How does a small protein hold on to a surface that mixes oily side chains, acidic groups and the exposed edge of a strand? Each calls for a different partner, and burying a polar group without satisfying it costs energy. This is the problem posed by a site on an RNase H type-1 domain-containing protein from the walnut family, Juglandaceae.

Target sequence, possibly one domain of the protein: MFKANWDAAIDKVNSRVGIGVIVRNSEGAVMASLCSSMDLVPDPLLGEAIAARRASSFGADLGLQHIILEGDSLLVVKAIQNKEDSWSDSGLVIRDIKILLSKFLSWSVLHVHREVNVIAHHLAKFALTCQEDCIMIEDCPPCIKQLL

Starting minibinder, 68 residues: MSIAEIREELEEMYKAEGRQSVRFLVSLLERRRARGEGPPEIRISDTKFSPEFREQLEFILEEFRKEQ

Here is the predicted structure of the unmutated complex.
């Protein structure tokens, strides 16, 4: 059983989103982390949905069969749990997430409070400094290691 | 080295070390290659792997980048 925490960090000035994902095993050990960024007109809900989609695809790329997704956006979590779409642009992203998650043997998505999601948040902010995807095996960026 | 040889070497390292994270790396590389995606920046822990094992893994990752 693996837990993937996601967060997004919006850079309004440069119209970018930073995406952070950390994957831990049942003992809390870091198995992998991801920092990624992309252009995005500032939209916090859409940014959070895109980060959750990235976490789902990262879990699939790692070959996880059972995944627990965790994030601090209640709206995104509820939308993934809901059978029906409830918004336009983010609704399409949520549909992509549901398709990705359907390919796991088991999945769940949980809301966590921001103070529990601190590592993913710092990864998302760090990702804004990255030119391309940075994937770390049993590791995270040096500026974040002290939080573990 | 070909991609098939790289995959085989990583699988042998997984067997020898018994590490789940090496299996994750193999899966990640194979799936990104299947989508035609360029190699990501991959960083391997410098504290969780022996220097000899880490050096072998870094060499294999570099060969993977050359195959792209």
């Amino acid at each position: 059983m693996f837990k993937a925490n996601w967060d997004a960090a919006i850079d309004k000035v440069n119209s970018r989103v930073g995406i952070g994902v950390i994957v831990r095993n049942s003992e809390g050990a870091v198995m992998a982390s991801l920092c990624s960024s992309m252009d995005l007109v500032p939209d916090p809900l859409l940014g959070e949905a895109i980060a959750a989609r990235r976490a789902s695809s990262f879990g699939a790329d790692l070959g996880l069969q059972h995944i627990i997704l965790e994030g601090d956006s209640l709206l995104v979590v509820k939308a993934i749990q809901n059978k029906e779409d409830s918004w336009s642009d983010s609704g399409l992203v949520i549909r992509d997430i549901k398709i990705l998650l359907s390919k796991f043997l088991s999945w769940s998505v949980l809301h966590v409070h921001r103070e529990v999601n601190v590592i993913a948040h710092h990864l998302a902010k760090f990702a804004l400094t990255c030119q391309e995807d940075c994937i770390m095996i049993e590791d995270c960026p040096p500026c974040i290691k002290q939080l573990l | 080295m070909s991609i098939a040889e790289i995959r085989e070497e990583l699988e042998e390292m997984y067997k020898a070390e018994g590490r789940q994270s090496v299996r994750f790396l193999v899966s990640l590389l194979e799936r990104r290659r299947a989508r035609g995606e360029g190699p990501p920046e991959i960083r391997i822990s410098d504290t969780k792997f022996s220097p000899e094992f880490r050096e072998q893994l870094e060499f294999i990752l570099e060969e993977f980048r050359k195959e792209q």

The binder lays its second helix against the target around Asp61 and Leu62, and pairs a short strand with the target's Ile135 and Ile137. All structures and outcomes here are computed rather than measured, and real binding may differ. Each trial starts from the best design so far, the current lead.

## Trial 1: Phe24Met/Arg31Ala

In the binder's second helix, Phe24 sits against the target's Phe2, Met31, Leu62 and Leu64, while Arg31 touches target Asp61 and hydrogen-bonds to the backbone of Ala60. The change seems to help predicted binding, and both substitutions are carried forward.

Met24 meets the same hydrophobic patch, Ala31 keeps only the Asp61 contact, and binder Leu28 now reaches target Phe58. A flexible methionine and a small alanine may let the helix settle more comfortably, though neither can be credited alone.

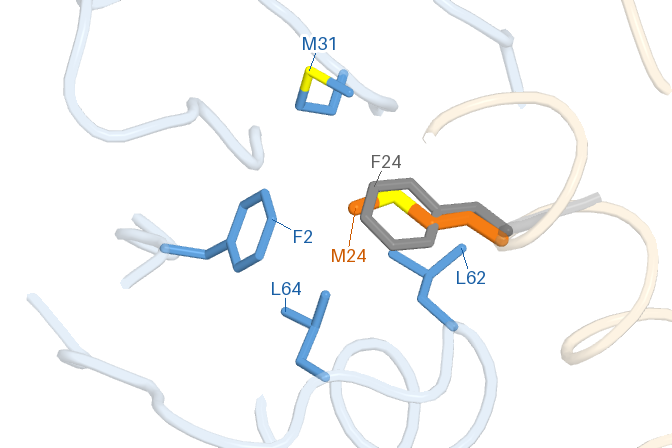
Phe24Met beside target Phe2, Met31, Leu62 and Leu64, with the old side chain gray, the new one orange and target residues blue. Here and below, any dashes link polar atoms that lie close in one sampled model; some don't hold up in repeat predictions, and the text doesn't count them.

## Trial 2: Arg32Tyr/Glu41Pro/Arg43Thr

The binder's helical Arg32 forms a salt bridge with target Asp133 but lies near the target's positive Arg54. Its loop residue Glu41 sits near the similarly acidic target Glu132, touches Cys134 and makes backbone hydrogen bonds with Asp133 and Ile135. Its strand residue Arg43 pairs with target Ile135 and Ile137 and leans on Met136. With all three substitutions introduced, predicted affinity rises, and this becomes the current lead.

Tyr32 only grazes the target. Pro41 rests on Glu132 and keeps the Ile135 bond, while Thr43 preserves the strand pairing but leaves Met136. Relief of like-charge repulsion may outweigh the lost contacts, although the individual effects are unresolved.

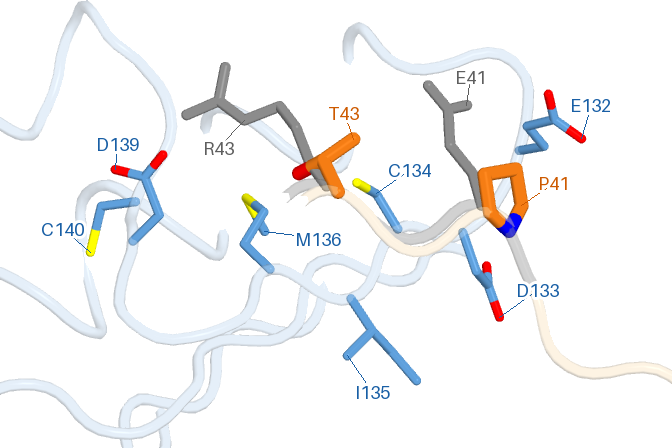
Arg43Thr and Glu41Pro along the target stretch from Glu132 to Met136.

## Trial 3: Ile60Leu

Ile60, in the binder's third helix, has no lasting contact with the target. Relative to the current lead, modelled binding improves, so the substitution is kept.

Leu60 makes no lasting contact either, so the interface does not explain the gain. Better packing within the binder is one possibility.

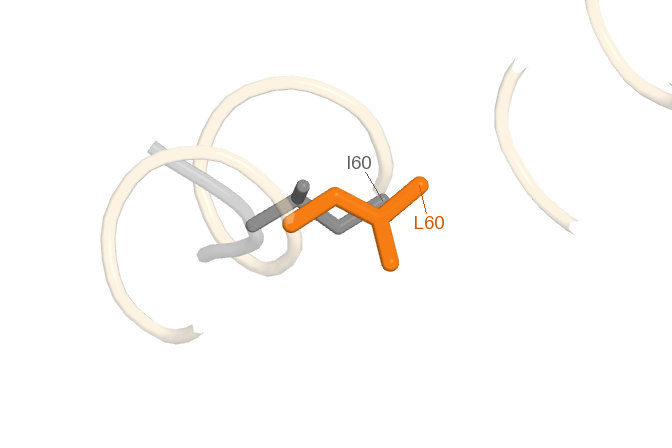
Ile60Leu, with no target residue close enough to draw.

## Trial 4: Arg19Lys/Ser27Asn/Arg33Tyr

Binder Arg19, in a loop, forms a salt bridge with target Glu138. On the second helix, Ser27 hydrogen-bonds to the target backbone at Asp61 and Gly63 and touches Leu62, while Arg33 has no stable partner on the target. In a word, the prediction is neutral, and the current lead stays.

Lys19 retains the salt bridge, Asn27 bonds to the Leu62 backbone instead, and Tyr33 remains unengaged. Both interface replacements plausibly offer enough of the original chemistry: a positive charge and a hydrogen-bonding group.

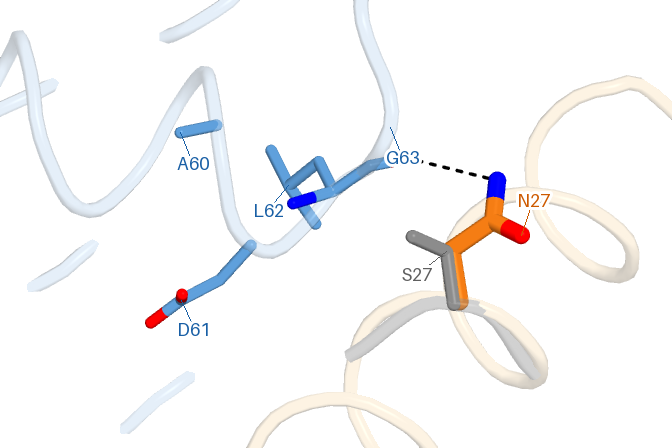
Ser27Asn beside target Ala60, Asp61, Leu62 and Gly63.

## Trial 5: Pro39Leu/Ile42Val

Pro39 lies in a binder loop without a steady target contact, and Ile42, in the strand, rests on target Ile135 and Ile137. The pair probably improves binding, according to the prediction, and joins the current lead.

Leu39 stays off the target, and the shorter Val42 keeps only Ile137. Binder Tyr32 now settles on Ile135, while binder Leu28 stops packing against target Asp61. The gain may reflect a better joint fit of helix and strand, arising from either substitution or both.

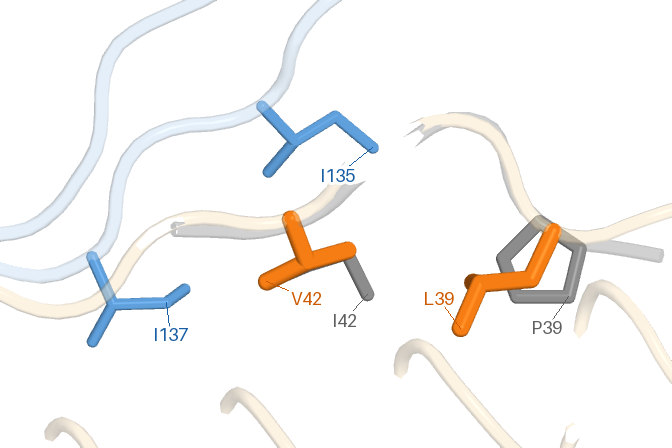
Ile42Val and Pro39Leu, shown with target Ile135 and Ile137.

## Trial 6: Arg19Lys/Ser27Asn/Asp46Pro

Binder Arg19 pairs with target Glu138, and Ser27 bonds to the target backbone at Asp61 and Gly63. Asp46, in a binder loop, forms a salt bridge with target Lys145 close to the negative Asp139. The change seems to do nothing for predicted binding and is set aside.

Lys19 and Asn27 behave as in trial 4, and Pro46 only brushes Asp139 and Lys145. Removing the aspartate eliminates an attraction and a repulsion, which may cancel.

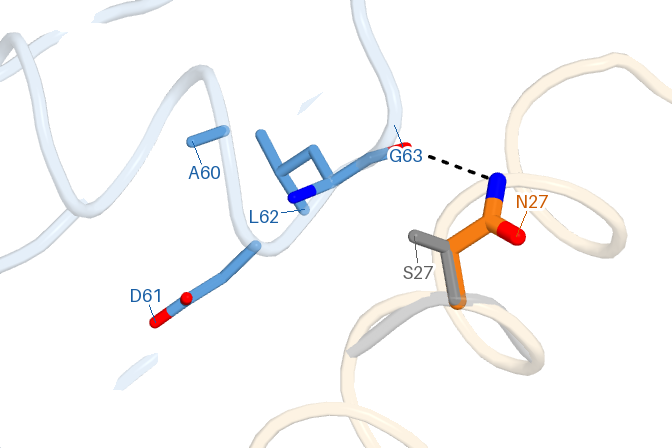
Ser27Asn against the target segment from Ala60 to Gly63.

## Trial 7: Asp46Pro

Binder Asp46, near target Lys145 and Asp139, is now replaced alone. With proline introduced, computed affinity holds steady, and the current lead is unchanged.

Pro46 makes just a glancing contact with Asp139. The result fits the idea that a salt bridge is worth little when it brings like charges together too.

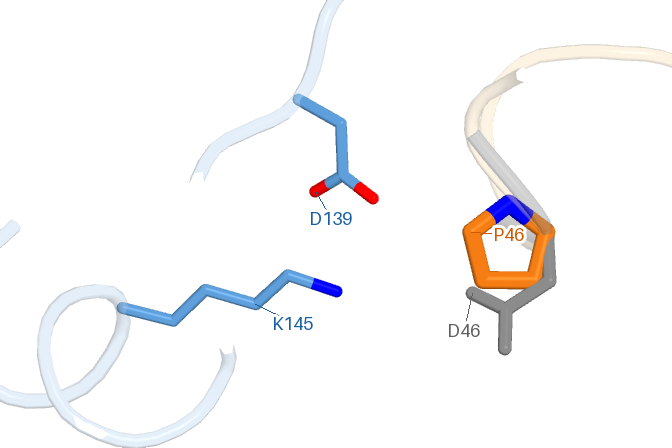
Asp46Pro with target Asp139 and Lys145.

## Trial 8: Ser27Asn/Gln56Ser

Binder Ser27 bonds to the backbone of target Asp61 and Gly63, whereas Gln56, on the third helix, has no regular target contact. Against the current lead, predicted binding deteriorates, and the pair is dropped.

Asn27 again bonds to target Leu62, and Ser56 gains no partner. Since Asn27 made the same contacts in neutral trials, suspicion falls on Ser56, perhaps because serine supports a helix less well than glutamine.

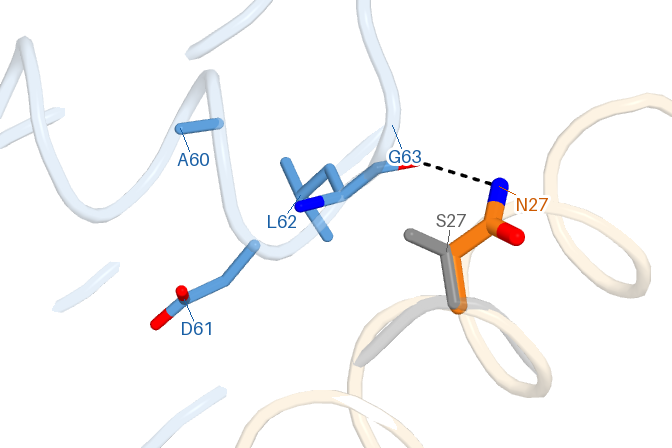
Ser27Asn near target Asp61, Leu62 and Gly63.

## Trial 9: Glu12Arg/Glu17Asn

Both glutamates belong to the binder's first helix, and neither engages the target consistently. The modelled effect is best summed up as neutral, so neither substitution is kept.

Arg12 and Asn17 also stay out of the interface. Making a binder less negative might seem useful against an acidic site, but these positions are probably too remote.

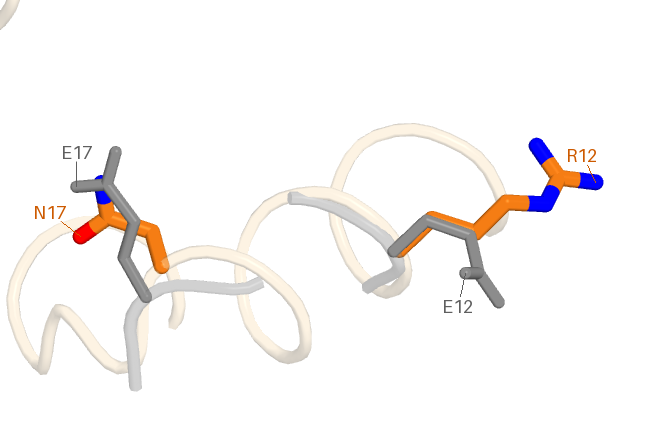
Glu12Arg and Glu17Asn, with no target residue near enough to show.

## Trial 10: Ile3Met/Gln20Glu/Arg65His

Gln20, on the binder's second helix, touches target Phe2, while Ile3 and Arg65, on the first and third, lack stable target contacts. The set probably makes no difference to computed binding, and the current lead stands.

Glu20 touches target Phe2 and Met31, the other new residues remain unengaged, and binder Tyr32 loses its packing against target Ile135. These shifts may be minor or may offset each other.

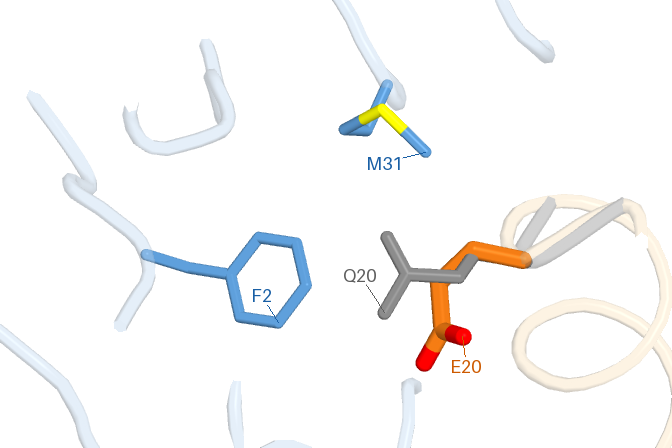
Gln20Glu beside target Phe2 and Met31.

## Trial 11: Ser45Ala

Just past the binder's strand, Ser45 makes a backbone hydrogen bond with target Ile137 and lies against Glu138 and Asp139. The Ser45Ala change seems to hurt predicted binding, so serine stays.

Ala45 keeps those contacts, but binder Val42 and Ile44 lose their packing on Ile137, and Met24 loses target Phe2. The hydroxyl may help position the loop in these polar surroundings, so that its removal is felt farther away.

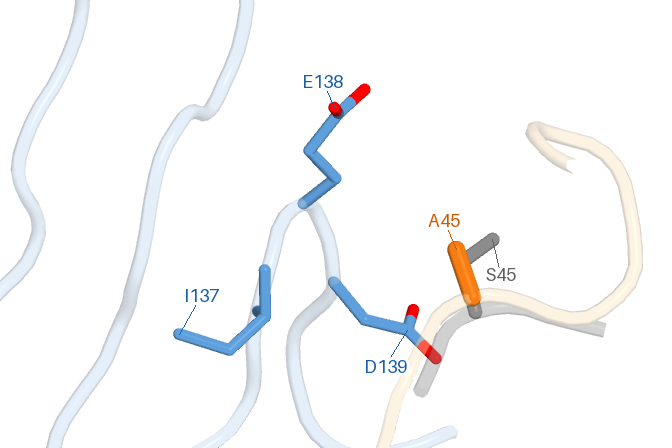
Ser45Ala with target Ile137, Glu138 and Asp139.

## Trial 12: Gln20Glu/Ser27Asn

On the binder's second helix, Gln20 meets target Phe2, and Ser27 bonds to the target backbone at Asp61 and Gly63. With both replaced, expected affinity stays level, and the current lead is retained.

Glu20 still touches Phe2, and Asn27 bonds to target Leu62. Glutamate has nearly the shape of glutamine, which may be all that the Phe2 contact requires.

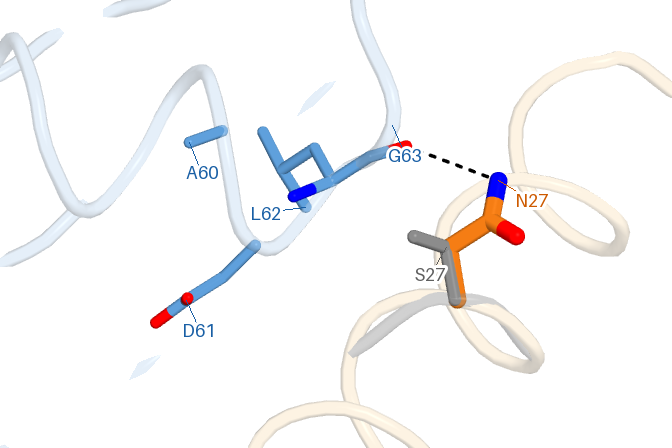
Ser27Asn alongside target Ala60 through Gly63.

## Trial 13: Arg19Ile

Arg19 reaches from its binder loop to form the salt bridge with target Glu138. Relative to the current lead, modelled binding deteriorates sharply, and the substitution is rejected.

Ile19 finds no lasting contact. Binder Met24 also loses target Phe2, and binder Leu25 and Val42 lose target Ile137. The salt bridge appears to anchor the surrounding packing, a job that a short, uncharged side chain cannot do.

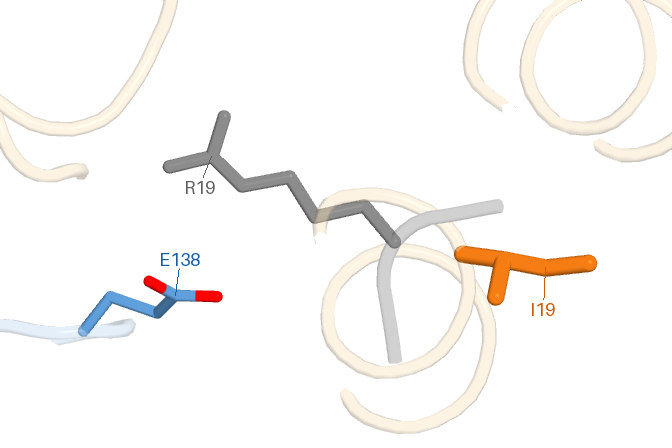
Arg19Ile and target Glu138.

## Trial 14: Arg19Met

The same binder arginine, paired with target Glu138, now gives way to a long, unbranched side chain. The predicted verdict is much worse, and Arg19 remains.

Met19 fails to engage the target, and the same hydrophobic contacts disappear as with isoleucine. Since lysine kept the salt bridge in neutral combinations, positive charge looks more important here than length or flexibility alone.

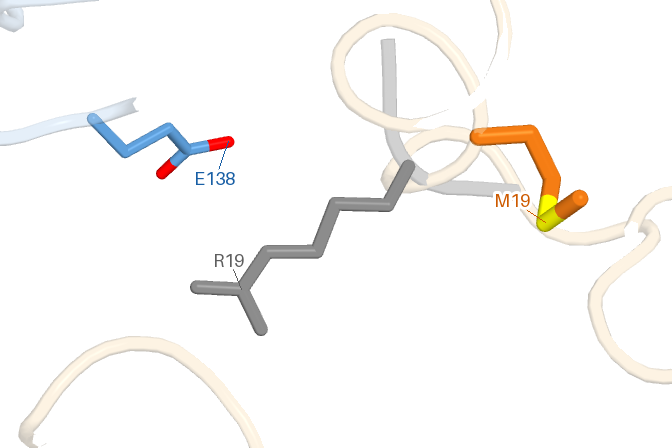
Arg19Met and target Glu138.

## Trial 15: Ser27Asn

Binder Ser27, bonded to the backbone of target Asp61 and Gly63, is this time the only residue changed. Ser27Asn probably makes no difference to predicted binding and is not adopted.

Asn27 bonds to the target's Leu62 backbone and rests against Leu62 and Gly63, apparently an even trade. This points to Gln56Ser, alone or in combination, as the cause of the decline in trial 8.

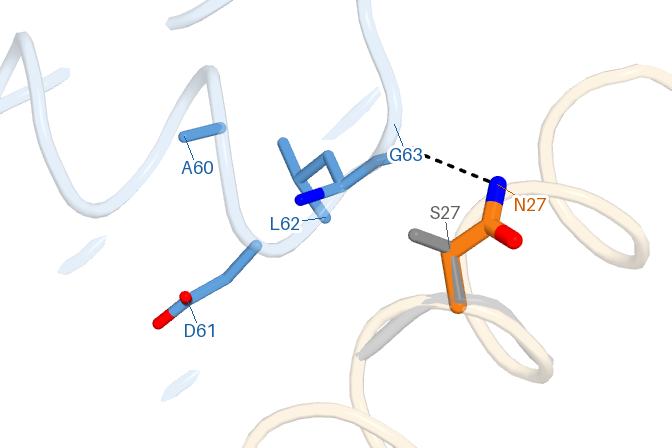
Ser27Asn facing target Ala60, Asp61, Leu62 and Gly63.

## Trial 16: Arg23Met

Arg23 lies on the binder's second helix but has no persistent target contact. The change seems to leave computed binding untouched, and the current lead keeps its arginine.

Met23 is equally unengaged. Compared with position 19, this suggests that an arginine's value depends on having a partner.

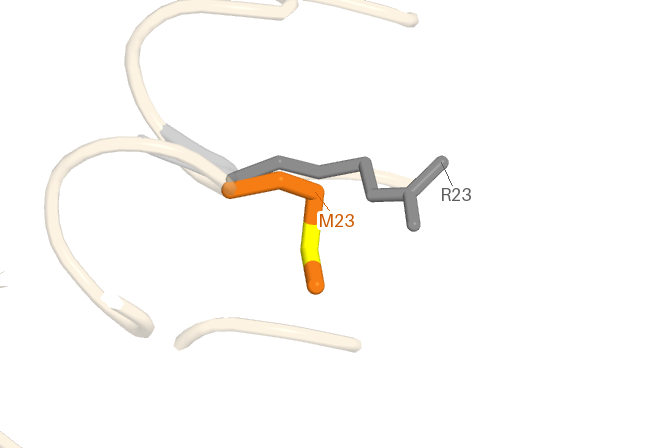
Arg23Met, with no target residue within drawing range.

## Trial 17: Glu8Arg/Ser27Asn/Thr43Val

Glu8, on the binder's first helix, is outside the interface. Ser27 bonds to target Asp61 and Gly63, and Thr43 pairs backbone to backbone with target Ile135 and Ile137. With these substitutions introduced, predicted affinity holds steady, and none is carried forward.

Arg8 finds no partner, and Asn27 shifts to target Leu62 as before. Val43 keeps the pairing and touches target Met136, while binder Val42 loses Ile137. Threonine and valine both suit strands, and the backbone probably matters most at position 43.

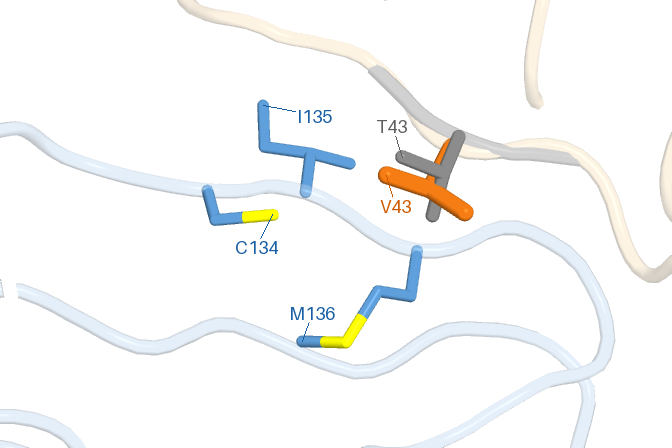
Thr43Val beside target Cys134, Ile135 and Met136.

## Trial 18: Leu28Phe/Val42Ser/Phe49Trp

The binder's helical Leu28 contacts target Leu62 and Ile135 and makes a backbone bond with Asp61. Its strand residue Val42 touches target Ile137, and its loop residue Phe49 covers Ile137 and Glu138. Compared with the current lead, modelled binding falls steeply, and the set is discarded.

Phe28 keeps the leucine's contacts, but Ser42 trades Ile137 for target Cys134, and Trp49 scarcely reaches Glu138. Binder Leu25 also loses Ile137, and Met24 loses target Phe2 and Leu64. Stripping hydrophobic cover from Ile137 is a likely cause, though no single substitution can be blamed.

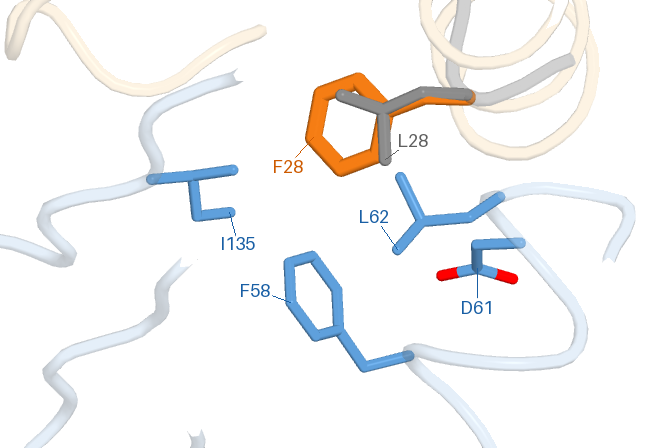
Leu28Phe among target Phe58, Asp61, Leu62 and Ile135.

## Trial 19: Gln20Tyr/Ser21Leu/Val42Phe

On the binder's second helix, Gln20 touches target Phe2 and Ser21 hydrogen-bonds to target Glu138, while the strand's Val42 rests on target Ile137. In short, the prediction is far worse, and the current lead stays.

Tyr20 adds target Met31, Phe42 adds target Ile135, and Leu21 reaches Ile137 but cannot hydrogen-bond to Glu138. Meanwhile binder Met24 loses target Phe2 and Leu64, and binder Leu25 loses Ile137. The combined bulk may displace established packing while depriving Glu138 of a polar partner.

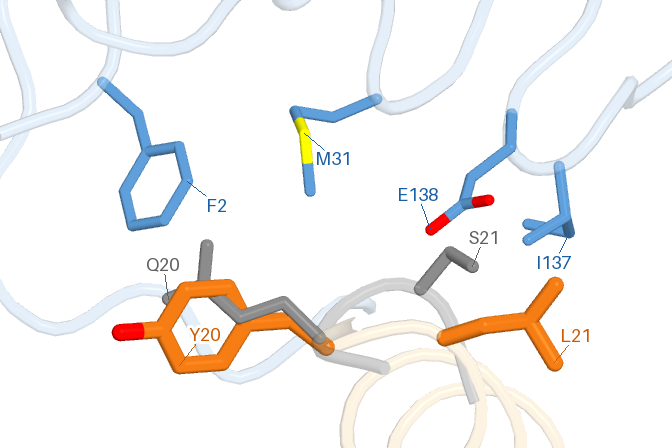
Ser21Leu and Gln20Tyr with target Phe2, Met31, Ile137 and Glu138.

## What this target wants

The best design overall comes from trial 5 and carries Phe24Met/Arg31Ala/Arg32Tyr/Pro39Leu/Glu41Pro/Ile42Val/Arg43Thr/Ile60Leu. It is predicted to bind far better than the starting design, and its interface is modelled with confidence.

Final sequence: MSIAEIREELEEMYKAEGRQSVRMLVSLLEAYRARGEGLPPVTISDTKFSPEFREQLEFLLEEFRKEQ

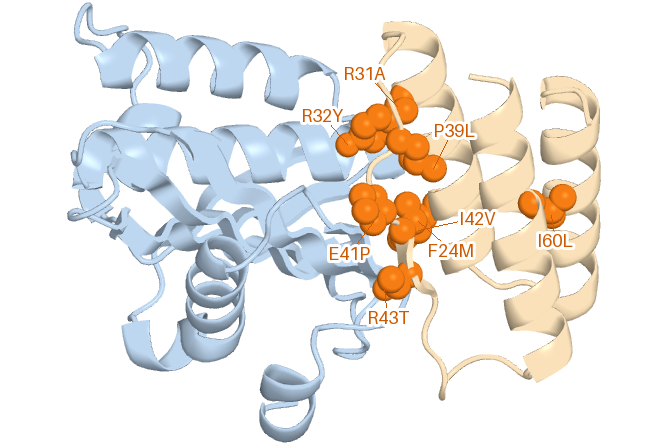
The final complex, with the target pale blue, the binder pale orange and side chains that differ from the start as orange spheres.

Most clearly, the predictions favor a positive side chain at binder position 19 to pair with target Glu138. They also favor serine over alanine at 45 and, less certainly, a small hydrogen-bonding residue at 21.

The favored hydrophobic contacts come from binder Met24 on the target patch of Phe2, Met31, Leu62 and Leu64, binder Leu28 on target Leu62 and Ile135, and binder Leu25, Val42, Ile44 and Phe49 around target Ile137. Binder positions 41, 43 and 45 hold the target's strand edge through backbone hydrogen bonds. A small residue at 31 and uncharged ones at 32, 41 and 43 are favored as parts of combinations, with Tyr32 ultimately hydrogen-bonding to target Arg54. Position 27 accepts serine or asparagine, and the charges at 23 and 46 appear dispensable.

The predictions argue against removing the charge at 19, and against combining bulkier interface residues with a polar or oversized side chain at 42. They favor a binder that gives Glu138 its polar partners and keeps Ile137 snugly covered.